A methionine flanked by leucines sits on a helix of the UPF0033 domain-containing protein from Pasteurellaceae, forming a nonpolar patch beside the protein's N-terminal strand. This helix and strand make up most of the site addressed here by an 87-residue minibinder.

Target sequence: MNLYQLDLMVYSCPLPLLMAKKALAQLPQHATLVISLNMASSADDFELLCEQYGYQWLDCQHDGTRQVITIKK

Starting binder sequence: NPHKTKEERNELILREIYEGFEAIPRRISVTSDGDPIEEKRRTALALVDAMEEIAVARILALGDFEFAEEVLEIFEEERKRVEKRYQ

The predicted pose of the binder on its target:
Amino acid sequence: MNLYQLDLMVYSCPLPLLMAKKALAQLPQHATLVISLNMASSADDFELLCEQYGYQWLDCQHDGTRQVITIKK
Amino acid sequence: NPHKTKEERNELILREIYEGFEAIPRRISVTSDGDPIEEKRRTALALVDAMEEIAVARILALGDFEFAEEVLEIFEEERKRVEKRYQ
């Protein structure tokens, strides 16, 4: 089981999306990636990334200050 | 307006880049049955690559090719630091 957590709250659009894309490309199969984003980032862009590359969109939670996205490769 | 001169703009870009480098060690957590040091290294390098692609694209769009070359060298140095950090 491989769990990877990335806190990307400090980074501004479009960098978190590209960081997620490059991280996922090199992560092993079946890895779980958990990403923390500030509220300015668009979670929809990450869902579209999953659809484009065939990754599994597992969860998206938010509390008004951050968004936490869970993706399975 | 603090972003009007070329030099002020470039200084801001460099500050963002170096702040981004400082954040990388704190931003990755790995739970793995394999070698978590190697996994962190590969992930950190992937994040550096993303930062470089965005930074260089922004600078090229501004037409500052000399600064783009400087920034490429800065990213090569950071890759060396990441390699050493995760030995």

In the starting model, the binder's second helix lies across the target's L15, L18, M19 and K22. The binder's strand pairs with the target's backbone at L3 and Q5, and its first helix reaches the target's D7 and Y11. Every statement about binding rests on a predicted score for the interface, and the structures too are computed rather than measured. Each step makes one mutation in the working design, the best variant so far, and is judged against it.

Step 1 changes L to Q at position 47, and predicted affinity decreases sharply. The leucine, on the binder's second helix, rests against the target's L6 and M19, linking the strand and helix of the site. With glutamine, the binder cannot be placed reliably. A polar amide is probably a poor substitute between two nonpolar side chains, and leucine stays.

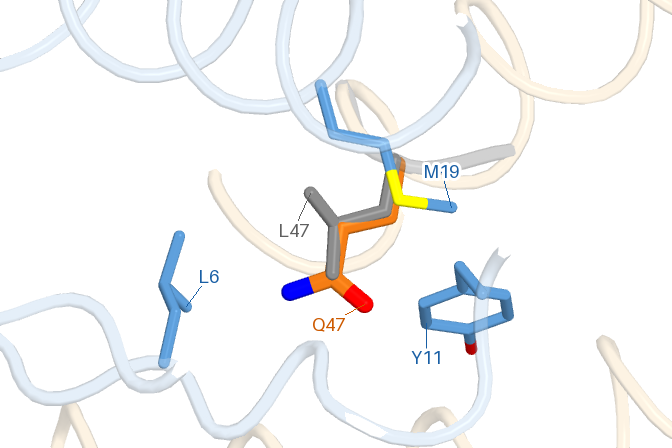
L to Q at position 47, overlaid on the earlier pose, with the old side chain in gray, the new one in orange and the target's L6, Y11 and M19 in blue. The close-ups each come from a single predicted structure, whose polar contacts are dashed; only those that persist from model to model count as bonds in the text.

In step 2, D to A at position 33 is predicted to be strongly deleterious. This binder loop aspartate hydrogen-bonds to the backbone of the target's M1, which a methyl side chain cannot do. Loss of that bond is a plausible cause, although the variant's model is too uncertain to show its contacts.

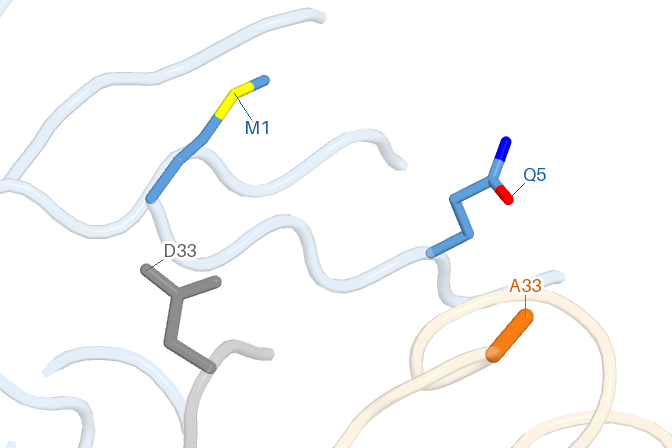
D to A at position 33, overlaid on the earlier pose near the target's M1 and Q5.

Step 3, T to S at position 43, is far inferior by the score. The threonine, on the second helix, forms a hydrogen bond with the target's Q26, while the serine variant has no dependable docking. Because serine keeps the hydroxyl and lacks only a methyl group, the result suggests that nonpolar bulk matters here.

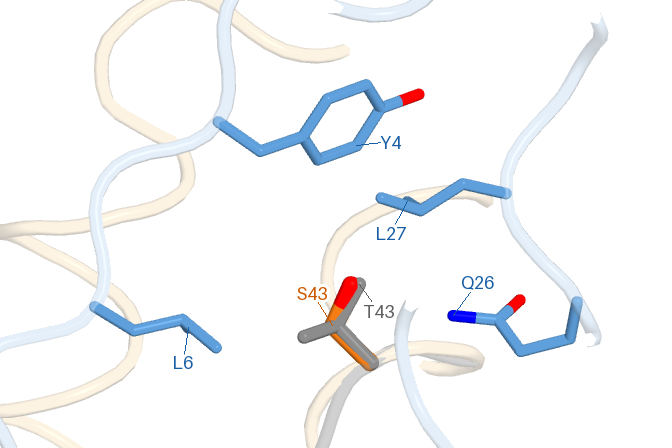
T to S at position 43, superimposed on the earlier pose with the target's Y4, L6, Q26 and L27.

Step 4 changes T to Q at position 31, and predicted affinity increases. Both residues join the binder's strand to the target's L3 through a backbone hydrogen bond, but glutamine also lies against that leucine. Its longer side chain seems to add buried surface while leaving the strand pairing intact. Q31 enters the working design.

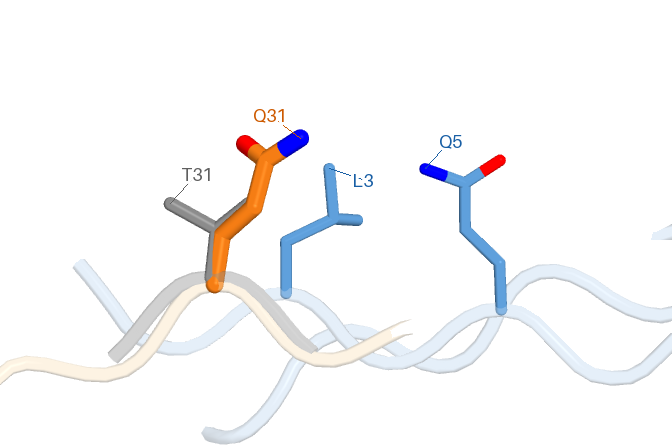
T to Q at position 31, beside the target's L3 and Q5.

The mutation in step 5, D to E at position 33, is computed to be unfavorable. In the working design, the aspartate bonds to the backbone of the target's M1 and also has a backbone hydrogen bond to the target's N2. Glutamate only grazes these residues. Since the charge is unchanged, this result and the alanine result together point to a need for a polar group at the proper reach.

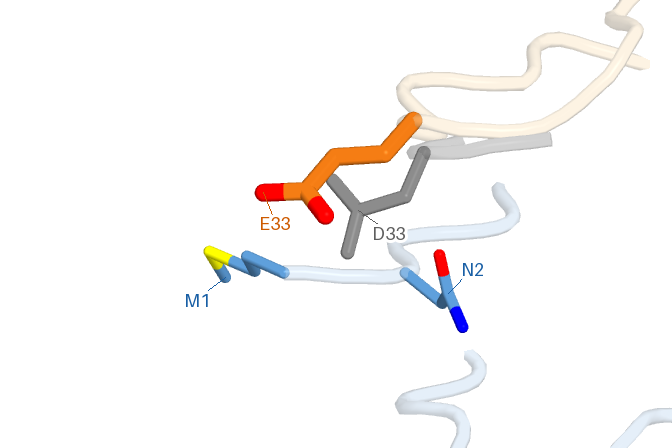
D to E at position 33, with the target's M1 and N2.

Step 6, Q to E at position 31, is inferior by the score. Glutamate preserves both the backbone bond and the packing with the target's L3, so the contacts do not explain the decline. One possibility is that a charged group costs more than a neutral one to shield from water beside a leucine. Glutamine is retained.

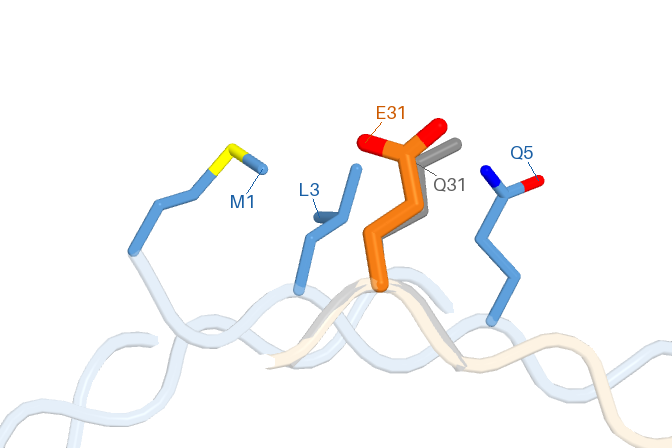
Q to E at position 31, with the target's M1, L3 and Q5.

In step 7, A to V at position 50 is predicted to be severely damaging. The alanine, on the second helix, nestles among the target's L18, M19 and K22. The valine variant yields no trustworthy complex. The surroundings suit a nonpolar residue, but there is probably no room for two more methyl groups where the helices meet.

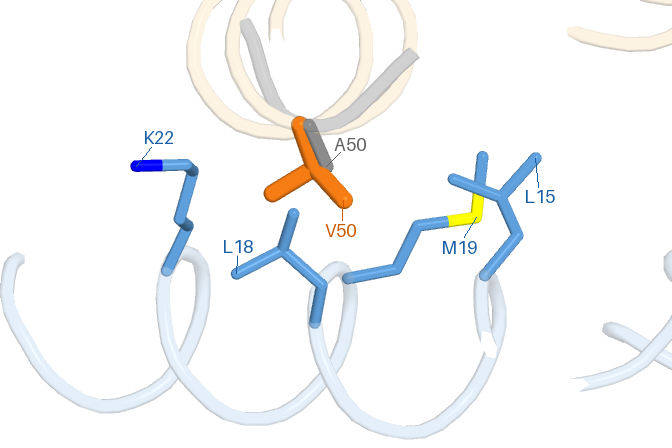
A to V at position 50, overlaid on the earlier pose among the target's L15, L18, M19 and K22.

Step 8 changes V to Y at position 30, with a large decrease in predicted affinity. Valine, whose branched side chain suits a strand, contacts the target's Y4. With tyrosine the binding arrangement becomes uncertain, perhaps because the ring cannot fit without forcing the paired strands apart.

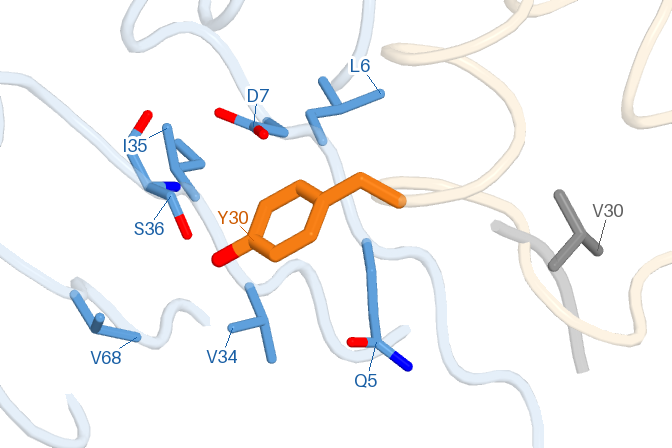
V to Y at position 30, superimposed on the earlier pose near the target's Q5, L6, D7, V34, I35, S36 and V68.

Step 9, E to Y at position 53, is computed to be highly unfavorable. This glutamate on the second helix has two roles: it leans on the target's L18 and forms a salt bridge with the target's K22. The variant cannot be positioned with confidence. Tyrosine offers packing surface but no negative charge, so loss of the salt bridge is a likely contributor.

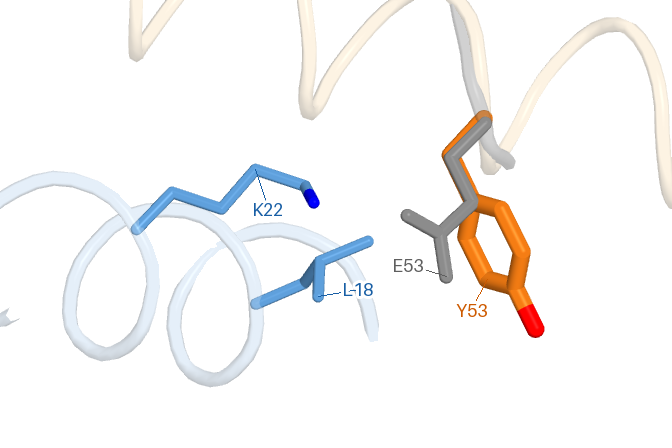
E to Y at position 53, overlaid on the earlier pose with the target's L18 and K22.

In step 10, G to I at position 20 is predicted to be deleterious. The glycine, in the first helix, makes a backbone hydrogen bond to the target's Y11. Isoleucine replaces that bond with packing against the same tyrosine, and the binder's M51 loses contact with the target's M19. The added bulk may shift the binder enough to cost more than it contributes.

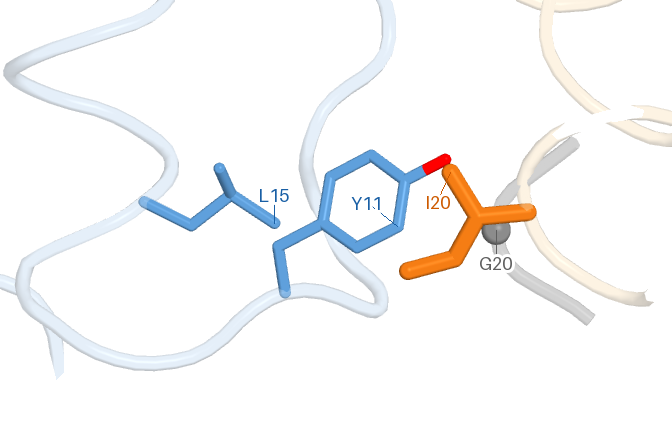
G to I at position 20, beside the target's Y11 and L15.

Step 11, A to Y at position 50, is far inferior by the score. Alanine's fit against the target's L18, M19 and K22 gives way to a model with no reliable placement. A branched side chain and an aromatic one now give the same result, strengthening the inference that size is the constraint.

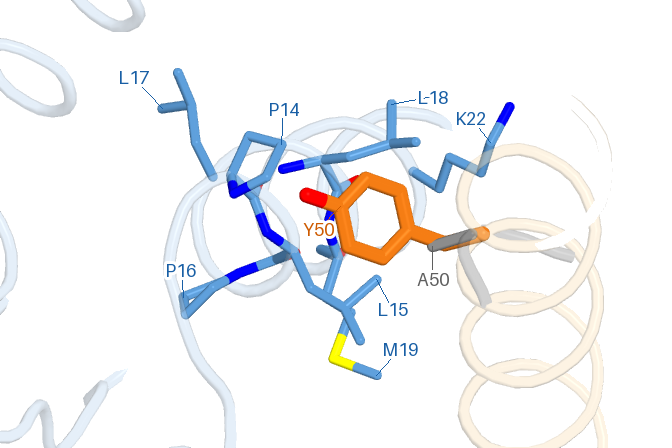
A to Y at position 50, superimposed on the earlier pose with the target's P14 through M19 and K22.

Step 12 changes E to Q at position 53, and predicted affinity decreases steeply. Glutamine has nearly the shape of glutamate and could in principle still reach the target's L18, yet no convincing complex emerges. This comparison separates charge from size and implicates the salt bridge to the target's K22.

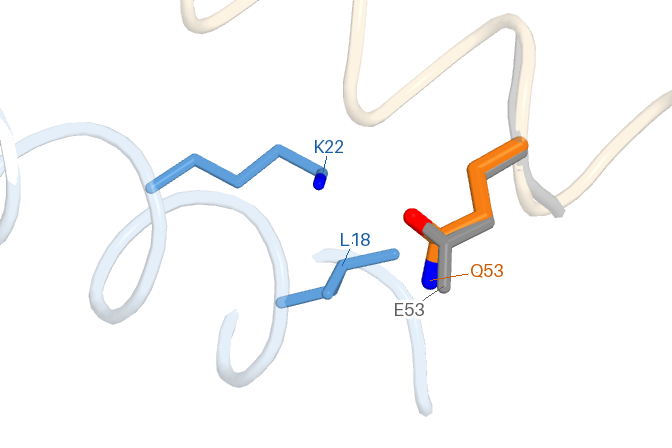
E to Q at position 53, overlaid on the earlier pose beside the target's L18 and K22.

In step 13, E to M at position 53 is predicted to be strongly damaging. Methionine is flexible and chemically suited to the target's L18, but it cannot pair with the charge of the target's K22, and the docking is again unresolved. Aromatic, polar and flexible nonpolar replacements all lack the carboxylate, which is the simplest explanation for their shared outcome.

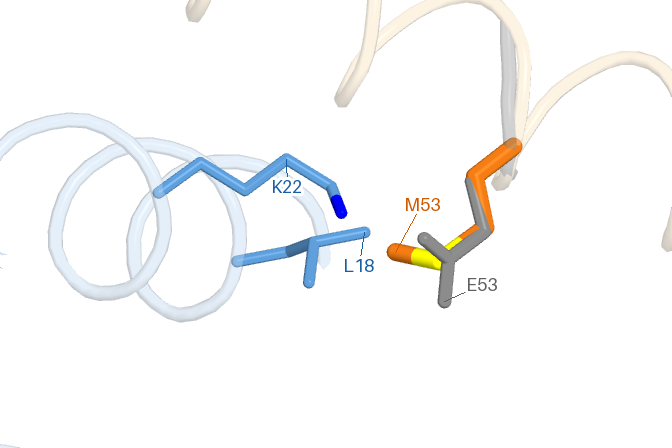
E to M at position 53, superimposed on the earlier pose near the target's L18 and K22.

Step 14, T to L at position 43, is predicted to be strongly beneficial. Threonine's hydrogen bond to the target's Q26 disappears, and leucine instead settles against the target's A23 and L27. The binder's R42 also loses its bond to Q26, while the binder's S32 trades a hydrogen bond with the target's N2 for packing on N2 and Y4. Covering a nonpolar patch apparently outweighs these lost bonds. The order of serine, threonine and leucine fits this reading, since the prediction improves with nonpolar bulk. L43 joins Q31 in the working design.

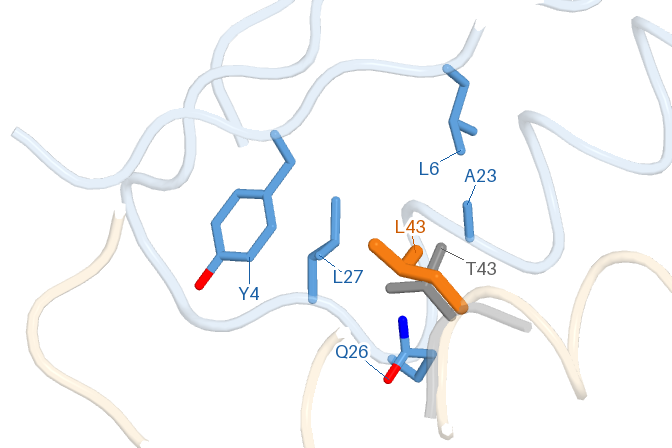
T to L at position 43, among the target's Y4, L6, A23, Q26 and L27.

Step 15 changes I to V at position 24 and is predicted to be neutral. Either residue, on the first helix, only brushes the target's Y11, so the missing carbon probably buries little. Elsewhere the binder's R42 regains its bond to the target's Q26 and the binder's I54 meets the target's P14, without a clear benefit. Isoleucine stays.

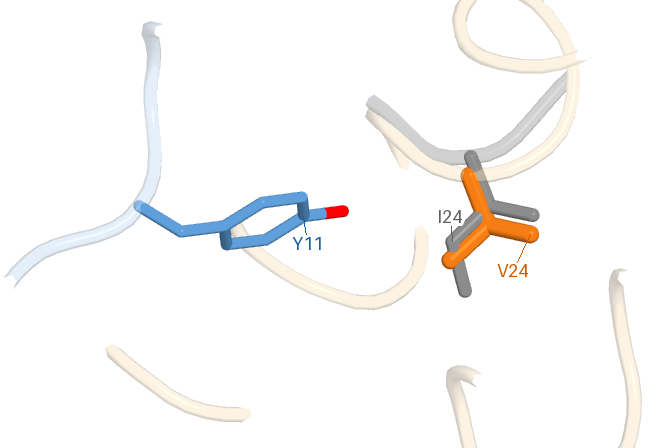
I to V at position 24, near the target's Y11.

With A to V at position 23 in step 16, predicted affinity is essentially unchanged. Alanine, also on the first helix, lies at the fringe of the target's V10 and Y11. Valine makes fuller contact with Y11, as does the binder's R27. This edge seems to have spare room but to offer little reward for filling it, and the mutation is not carried forward.

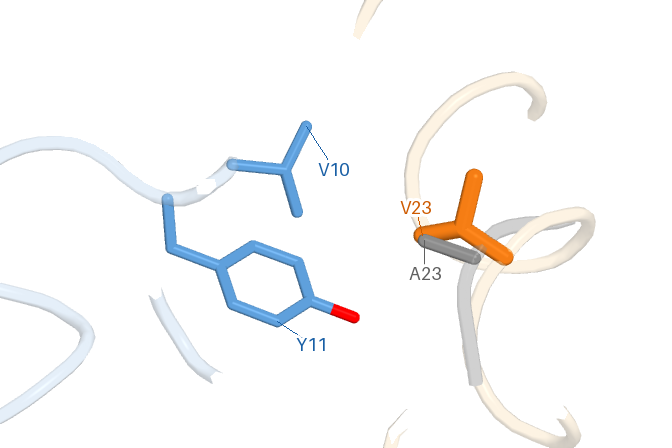
A to V at position 23, with the target's V10 and Y11.

Step 17, R to A at position 27, is superior by the score. Arginine, at the end of the first helix, engages the target's D7 through packing, a salt bridge and a hydrogen bond between backbones. Alanine keeps only the backbone bond. Meanwhile the binder's I54 gains contact with the target's P14, and the binder's I28 parts from the target's L6. These changes do not readily explain the gain. Possibly the salt bridge fails to repay the cost of ordering a long, well-hydrated side chain. A27 enters the working design.

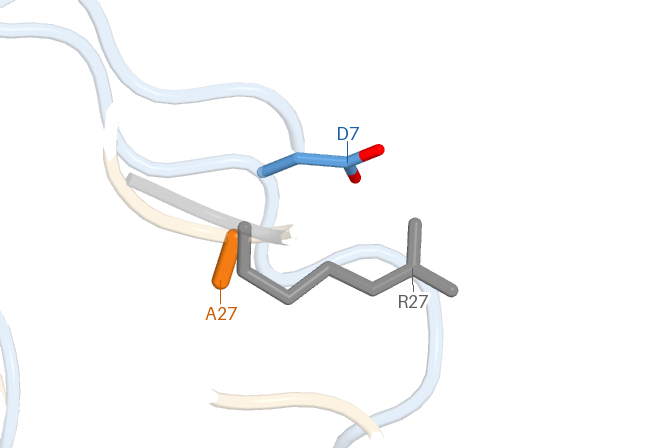
R to A at position 27, beside the target's D7.

In step 18, R to P at position 42 is predicted to be tolerated, with no clear gain. Arginine on the second helix scarcely reaches the target's Q26, whereas proline sits against it. In exchange, the binder loses the packing of S32 on the target's Y4, the backbone bond of D33 to the target's N2, and the contact of L47 with the target's L6. Proline usually disrupts helices, and a location early in this one may limit the harm. The working design keeps arginine.

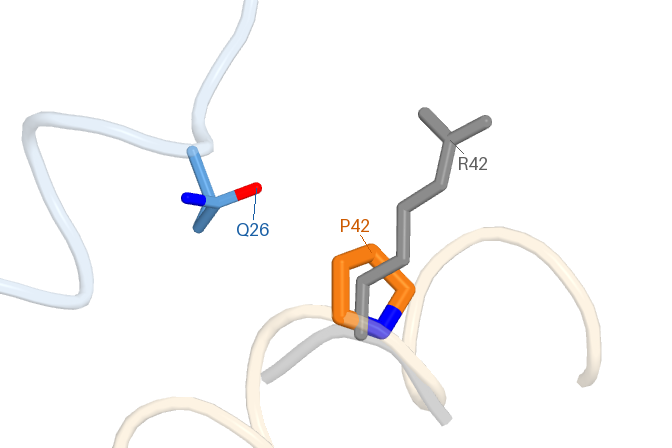
R to P at position 42, next to the target's Q26.

Step 19 changes S to A at position 32 and is computed to be neutral. Both loop residues rest against the target's N2 and Y4. The serine has made no hydrogen bond to N2 since step 14, so its hydroxyl is probably dispensable. The working design is unchanged.

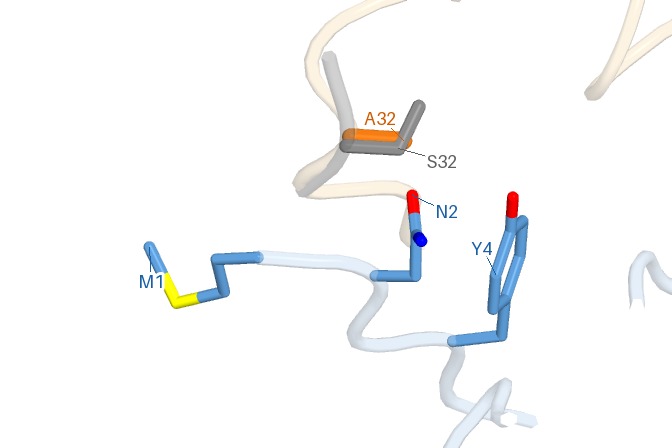
S to A at position 32, with the target's M1, N2 and Y4.

The best design overall carries three mutations: R to A at position 27, T to Q at position 31 and T to L at position 43. Its predicted affinity is far higher than that of the starting binder, and its interface is modelled with confidence.

Final binder sequence: NPHKTKEERNELILREIYEGFEAIPRAISVQSDGDPIEEKRRLALALVDAMEEIAVARILALGDFEFAEEVLEIFEEERKRVEKRYQ

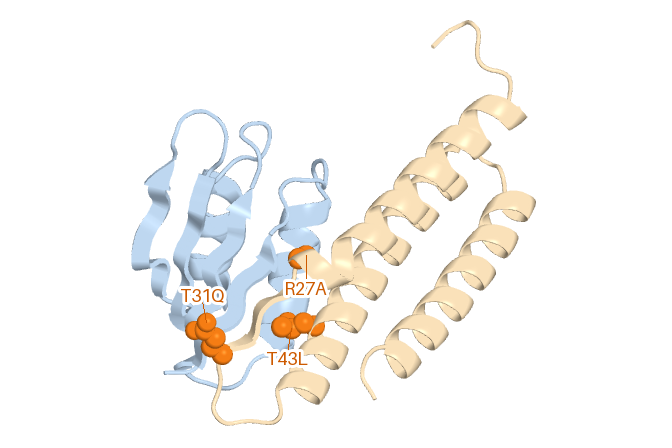
The whole final complex, with the target in pale blue, the binder in pale orange and the side chains that differ from the start as orange spheres.

For this target, the predictions favor a binder helix whose nonpolar side chains are matched in size to the surface beneath them. Leucine at position 43 covers the target's A23 and L27, and leucine at 47 spans its L6 and M19. Alanine at 50 allows a close approach, while the binder's M51 and I54, which are not varied here, extend the patch over the target's L15. Glutamate is favored at position 53, opposite the target's K22. The salt bridge from position 27 is expendable, by contrast, and alanine is preferred there to arginine.

Along the target's N-terminal strand, the predictions favor backbone pairing through binder positions 27, 29 and 31, with a compact valine at 30, an uncharged glutamine at 31 and aspartate in the loop at 33. Positions 23, 24, 32 and 42 are indifferent to the substitutions tried. The changes they disfavor are added bulk at 20, 30 or 50, small polar residues at 43, a polar amide at 47, a negative charge at 31, a shorter or longer side chain at 33, and loss of the carboxylate at 53.